# Mutating a minibinder against the ribonuclease P protein

A helix-borne phenylalanine marks the binding site on the ribonuclease P protein component of a Gammaproteobacteria bacterium, with hydrophobic strand residues and several lysines and arginines nearby. All structures and effects described here come from computation, not experiment.

Target sequence: MPNSLHSQVSENPAGFPKNARLLTAHQYSRVFANAKAFRDPLFTLLARTSEADSARLGLVIAKKKVKLSVQRNRIKRVARESFRRERQQLPSLDIILIAGRGMDRADNSALSKAFKRQWHKMSSFYTHTPSSST

Starting binder, 87 residues: EEELDFSLFDFTEEEEKEAKKAQKYLIELFEGDKKKSKKAYKKLKKILAKYPQVTNFVIAYYIMKFGGNFDEDGDFSEDLFEKALKQ

The two are predicted to dock like this:
């Protein structure tokens, strides 16, 4: 069901914020068409400046990379929690997580550390303050 | 009309070659007649079985060109993707 735009309460869905997620093919396609890749041995994050006011995350976790659904769900949970913690400090980016081979064998701590490294690299790359270190 | 950049997927040379083939077969699968679609699915399935790294590219291209399949949470639906390939 689409969120209703008839009332602010009805149109502002309760629970997890949908404005932190990529939700449509258009939003995903925009990133795939022109992204900066932030690579880890376990995954790649693709990023592009967002049309929205804040960062958004989309997930592509293929069964051929992560066979078991329990592991795909675990990876989604860890990625979303890590993103939620860093979201307010990130530039307004649209970001897609692409799972890599072997990602399901990393524990939650290893995944969280790897995500945090990449959030920091993104923030550094997209800063508005000019500097020779960027 | 935007193109999907192969470098985003960190392919080996062999994987990139197979990704180009998979792209062609994906187009034939969805835009070809029944005979072409059946042949394309068979060839696409063979590539994805041998070169699992190509799967992420095929998913990205499917989203860009054919609209993809998403659940209510905005997650790409792998189950619907697999069904769409089988037609």
């Amino acid at each position: 069901m689409p969120n209703s735009l008839h009332s602010q309460v009805s149109e502002n869905p309760a629970g997890f914020p949908k404005n932190a997620r990529l939700l449509t093919a258009h939003q995903y396609s925009r990133v795939f068409a022109n992204a900066k890749a932030f690579r880890d041995p376990l995954f790649t994050l693709l990023a592009r400046t967002s049309e929205a006011d804040s960062a958004r995350l989309g997930l592509v976790i293929a069964k051929k990379k992560v066979k078991l659904s329990v592991q795909r769900n675990r990876i989604k949970r860890v990625a979303r929690e890590s993103f939620r913690r860093e979201r307010q400090q990130l530039p307004s980016l649209d970001i897609i997580l692409i799972a890599g081979r072997g990602m399901d064998r990393a524990d939650n701590s290893a995944l969280s550390k790897a995500f945090k490294r990449q959030w920091h690299k993104m923030s550094s790359f997209y800063t508005h303050t000019p500097s020779s270190s960027t | 009309e935007e193109e999907l950049d192969f470098s985003l997927f960190d392919f080996t040379e062999e994987e990139e070659k197979e990704a180009k083939k998979a792209q062609k077969y994906l187009i034939e699968l969805f835009e070809g007649d029944k005979k072409k679609s059946k042949k394309a699915y068979k060839k696409l399935k063979k590539i994805l079985a041998k070169y699992p790294q190509v799967t992420n590219f095929v998913i990205a291209y499917y989203i860009m060109k054919f609209g993809g399949n998403f659940d209510e949470d905005g997650d790409f639906s792998e189950d619907l993707f697999e069904k769409a390939l089988k037609q």

Mutations are always in the binder, and the residues it contacts are the target's. Each design is built on the running best, initially the starting binder, and compared with it.

## L4I, F9Y, M64R

Loop residue L4 rests on target F32, F9 grazes R39 and I98, and M64 in helix 3 covers S29, F32 and A33. What do these three mutations do?

They are predicted to be very damaging, leaving no reliable pose. Arginine may suit the largely nonpolar patch poorly.

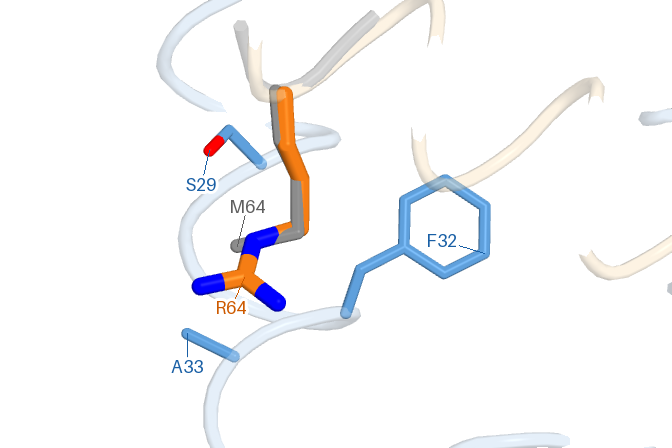
M64R beside target S29, F32 and A33, with the old side chain gray, the new one orange and target residues blue. Only one of the repeated predictions is pictured each time, with dashes for its possible hydrogen bonds; the discussion ignores those that don't recur across predictions.

## L8F, M64K, G74D

Loop residue L8 touches target L46 and hydrogen-bonds through its backbone to R39, as G74 does to Y28. How does changing both, along with M64, turn out?

Severe damage is predicted, and the binder cannot be placed confidently. Position 64 again gains a charge, though replacing glycine could also strain its loop.

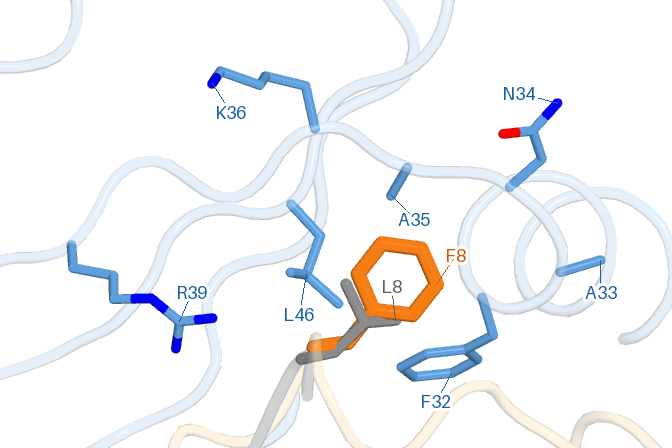
L8F near target F32, A35, R39 and L46.

## L8K, F9I, E78K

L8 and F9 lie near target R39, while E78 in helix 4 lies against A62 and K63. What follows from two lysines and an isoleucine?

The combination is predicted to be highly damaging, with no dependable pose. Both lysines plausibly meet repulsion from basic neighbors.

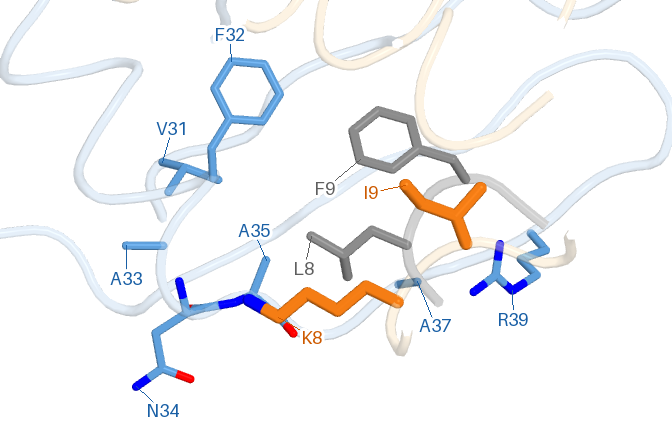
L8K and F9I near target F32, A35 and R39.

## E2D, E13K, M64E, G67N

Besides M64, this design changes E2, which touches target A33, G67, which grazes A25, and E13, which has no stable contact. How does it fare?

The predicted damage is large, and the binder adopts a different pose. N67 hydrogen-bonds to the backbone of target L59, but D2 and E64 lose hold, suggesting that negative charge also suits position 64 poorly.

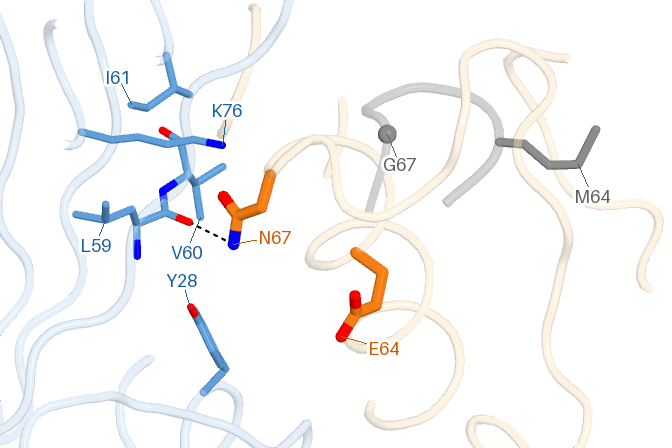
G67N and M64E with target Y28, L59, V60, I61 and K76.

## L8E, T55D, F70W

L8 meets target L46, T55 in helix 3 meets K64, and loop residue F70 lies across T24, A25 and Y28. What about two acids and a larger ring?

These are predicted to be strongly damaging, and no convincing pose emerges. Lost leucine packing or a crowded tryptophan could be responsible.

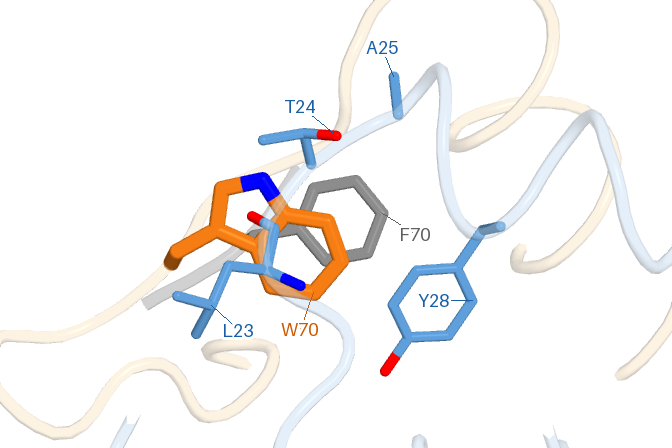
F70W beside target T24, A25 and Y28.

## N56F, I59A, I63S, G67D

In helix 3, N56 touches target I98 and hydrogen-bonds to the A99 backbone, I59 meets V60 and A62, and I63 meets A25 and Y28. What happens when all three change, along with G67?

The mutations are predicted to be severely damaging, and the pose becomes uncertain. Shrinking both isoleucines probably strips away central hydrophobic packing.

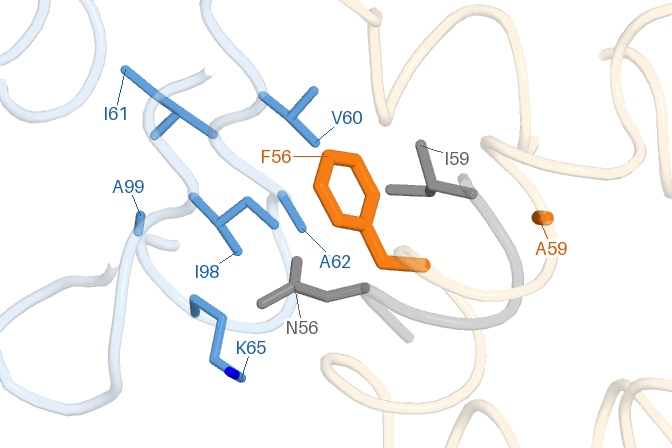
N56F and I59A near target V60, A62, I98 and A99.

## N56Y, M64I, G67K, F76V

N56 and M64 sit on target I98 and F32 respectively, G67 skims A25, and loop residue F76 skims Y28 and L59. How do their replacements perform?

Heavy damage is predicted, without a trustworthy pose. Tyrosine may be too bulky at 56, but no single cause can be isolated.

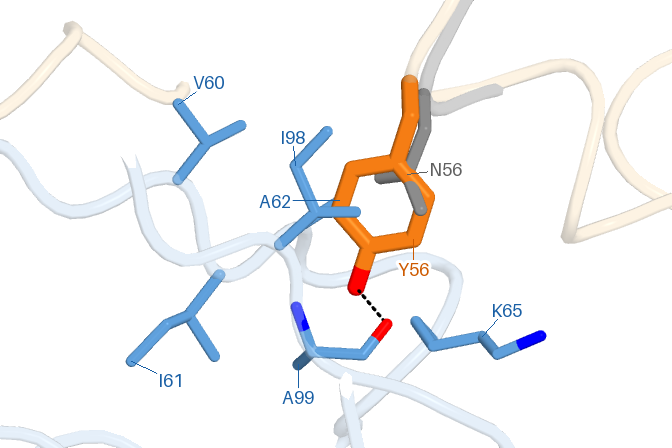
N56Y near target K65, I98 and A99.

## S7W, L48W, E78L

The backbone of S7 hydrogen-bonds to target R39, L48 in helix 2 brushes K64, and E78 adjoins K63. What does more hydrophobic bulk do here?

It is predicted to be very damaging, leaving the placement unresolved. The tryptophans may not fit, and leucine removes an acid from basic surroundings.

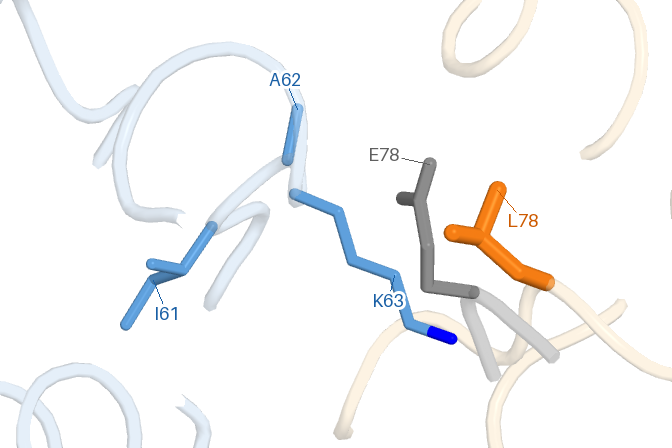
E78L beside target I61, A62 and K63.

## E3K, E13K, N56D

E3 grazes target A33, E13 in helix 1 has no stable contact, and N56 meets I98 and A99. What comes of altering the charge at each?

The design is predicted to be strongly advantageous and becomes the running best, carrying all three mutations forward. D56 trades the A99 hydrogen bond for a salt bridge with target K65 and still touches I98. The lysines add no contacts, so this bridge is the likeliest explanation, although N56D is not tested alone.

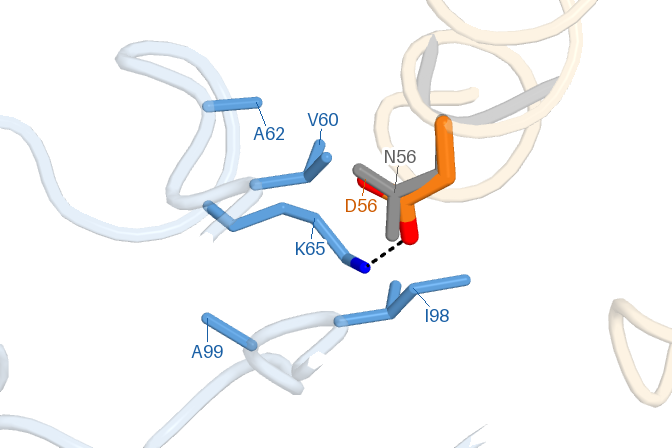
N56D near target K65, I98 and A99.

## D10Q, D56Y, M64Q, E72D

Loop residues D10 and E72 touch target R39 and, faintly, K18, while D56 pairs with K65 and M64 covers F32. What is the effect of replacing them?

Predicted binding suffers substantial damage. Y56 packs against target L46 and I98 without the salt bridge, Q64 only brushes S29, and Q10 and D72 lose contact. New packing by binder F9 and F76 apparently cannot compensate.

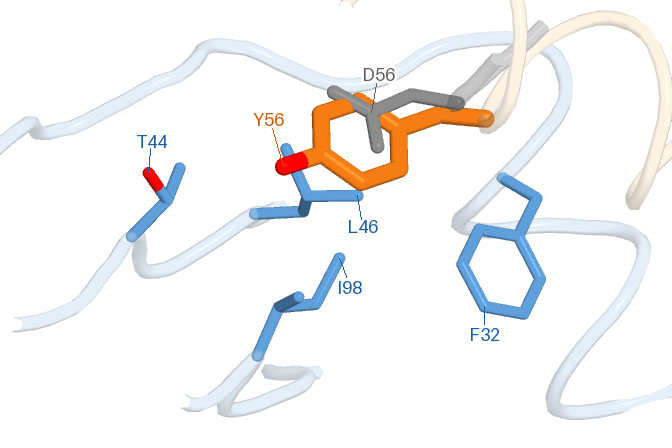
D56Y with target F32, T44, L46 and I98.

## K3M, L4A, E78D, D79L

K3 grazes target A33, L4 rests on F32, and helix 4 holds K63 through E78 and a salt bridge from D79. How does this set compare?

It is predicted to be markedly damaging. M3, A4 and L79 lose contact, and the shorter D78 scarcely reaches target K63, so two separate regions probably loosen together.

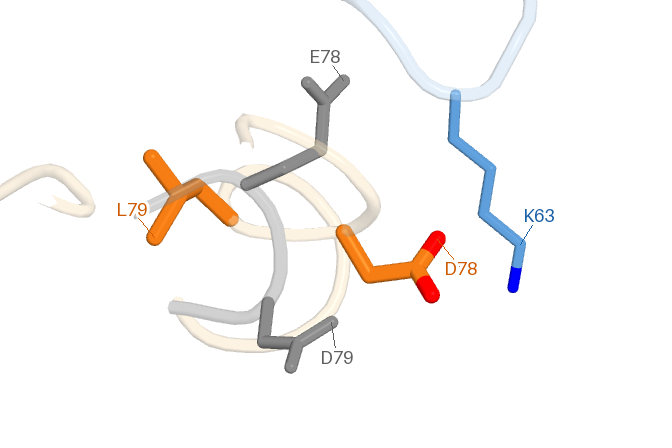
E78D and D79L beside target K63.

## E2F, Y41K, S77D, K86E

E2 touches target A33, whereas Y41 in helix 2, loop residue S77 and K86 in helix 4 have no lasting contacts. What do these peripheral mutations bring?

They are predicted to be advantageous, and all four enter the running best. No new side chain holds a stable contact, but binder E82 gains a salt bridge with target K64 while E78 leaves A62. Added negative charge around helix 4 may help indirectly.

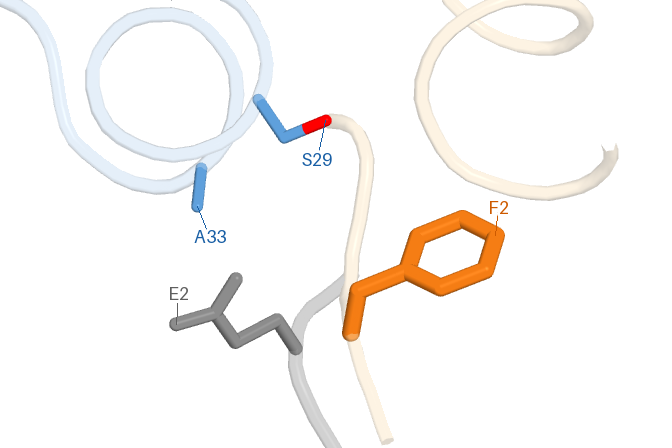
E2F near target S29 and A33.

## Q53A, M64Q, D75E, E78V

Q53 in helix 3 hydrogen-bonds to target K65, and M64 covers F32. Loop residue D75 pairs with R21 and R80, and E78 now pairs with K76. What if all four change?

Considerable damage is predicted. E75 pairs with target K76 and R80, but A53 loses the hydrogen bond, Q64 keeps only S29, and V78 meets only A62. Binder D79 and E82 also lose their salt bridges, which likely outweighs new packing by F2.

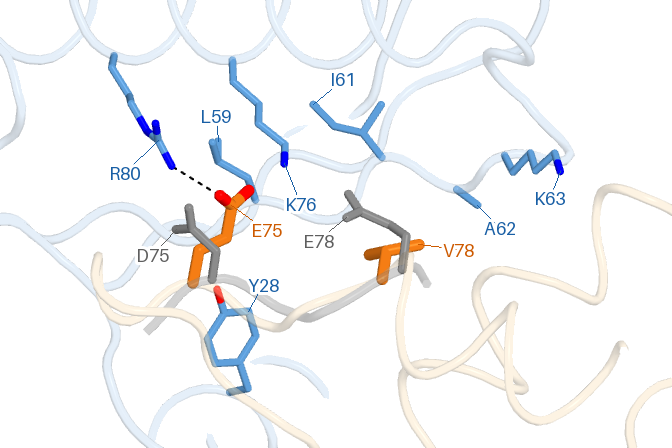
E78V and D75E with target A62, K63, K76 and R80.

## F9R, D10P, Q53R, F70M

F9 now touches target I98, D10 meets R39, Q53 bonds to K65, and F70 lies on Y28. How do their substitutes fare?

They are predicted to be deeply damaging, with no credible pose. Arginines facing a basic surface and the loss of two aromatic rings are both plausible causes.

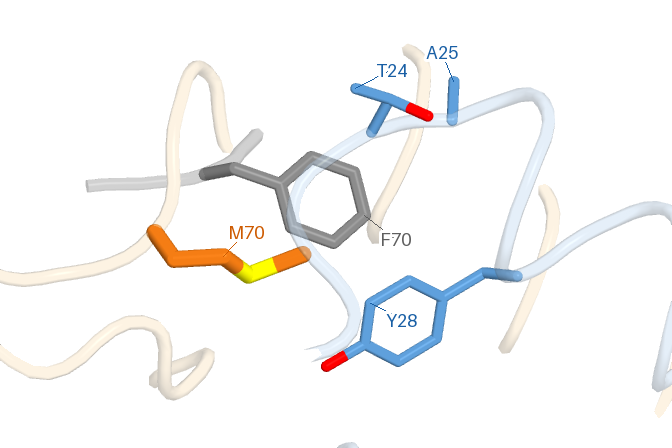
F70M beside target T24, A25 and Y28.

## L8S, A19L, Q53A, T55Y

L8 now spans target F32, A35 and L46, Q53 bonds to K65, and T55 touches A62 and K64. A19 in helix 1 makes no stable contact. Where do these mutations lead?

The design is predicted to be very damaging to binding. Y55 keeps its partners, but S8 retains only target L46, A53 loses contact, and binder D79 and E82 lose their salt bridges. Thinner packing at position 8 may contribute.

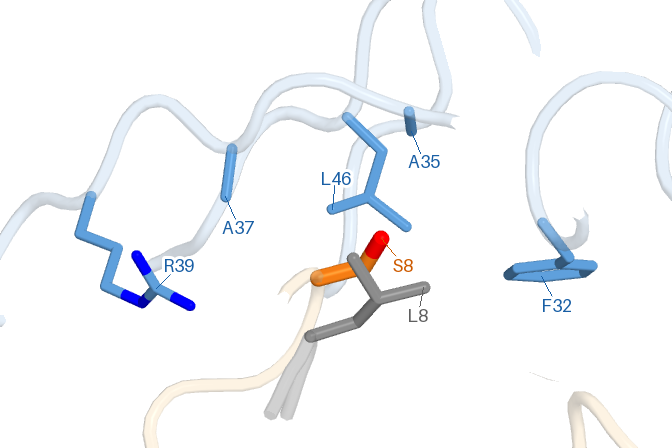
L8S near target F32, A35, R39 and L46.

## Q53G, F70Y, E72A

Q53 bonds to target K65, F70 spans T24, A25 and Y28, and E72 grazes K18. What results from two smaller residues and an added hydroxyl?

The mutations are predicted to be tolerated, with no clear change, and are not carried forward. Y70 keeps target A25 and Y28, G53 only skims K65, A72 loses contact, and binder I63 leaves A25. The Q53 hydrogen bond therefore seems dispensable, and an aromatic ring may suffice at 70.

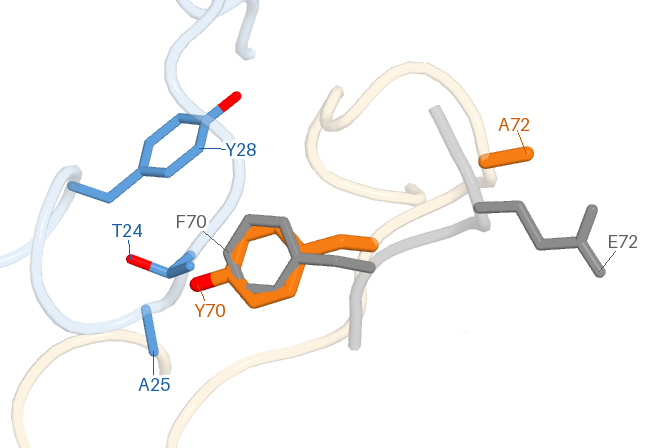
F70Y and E72A with target T24, A25 and Y28.

## K3M, Q53L, E82H

K3 brushes target F32 and A33, Q53 bonds to K65, and E82 touches K63 while pairing with K64. How does this trio do?

The predicted damage is severe. M3 and L53 make only glancing contacts, and H82 stays on target K63 without the K64 salt bridge. Since the previous design tolerates losing the Q53 bond, that bridge is the stronger suspect.

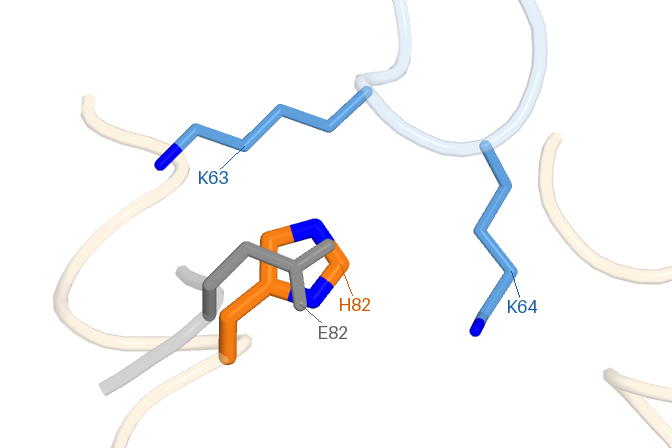
E82H beside target K63 and K64.

## What this target wants from a binder

The best design carries E2F, E3K, E13K, Y41K, N56D, S77D and K86E. It has a confidently modeled interface and is predicted to bind far better than the start.

Final binder: EFKLDFSLFDFTKEEEKEAKKAQKYLIELFEGDKKKSKKAKKKLKKILAKYPQVTDFVIAYYIMKFGGNFDEDGDFDEDLFEKALEQ

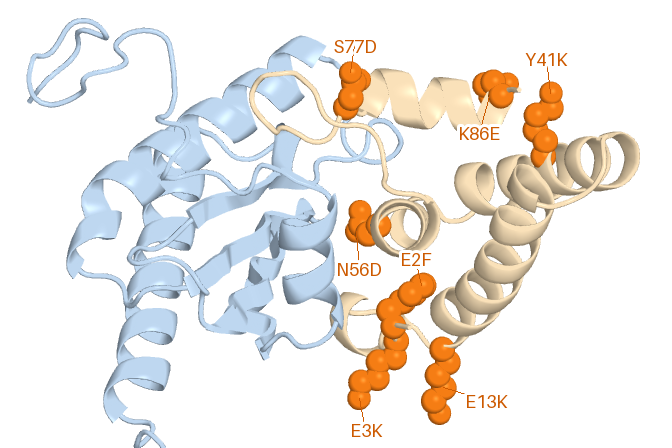
The final complex, with the target pale blue, the binder pale orange and mutated side chains as orange spheres.

Because mutations always come in groups, lessons about single positions are inferences. The predictions favor a hydrophobic center: binder L4, L8, A60 and M64 around target F32, I59 on V60 and A62, and I63 with an aromatic residue at 70 on A25 and Y28.

Around that center, they favor acids facing the target's basic residues: binder D56 with K65, D75 with R21 and R80, E78 with K76, D79 with K63, and E82 with K64. Backbone hydrogen bonds from binder S7 and L8 to target R39 secure one edge.

The predictions disfavor designs that replace L8 or M64, particularly with polar or charged residues, shrink the helix 3 isoleucines, put an aromatic ring at 56, or remove or shorten the interface acids of helix 4.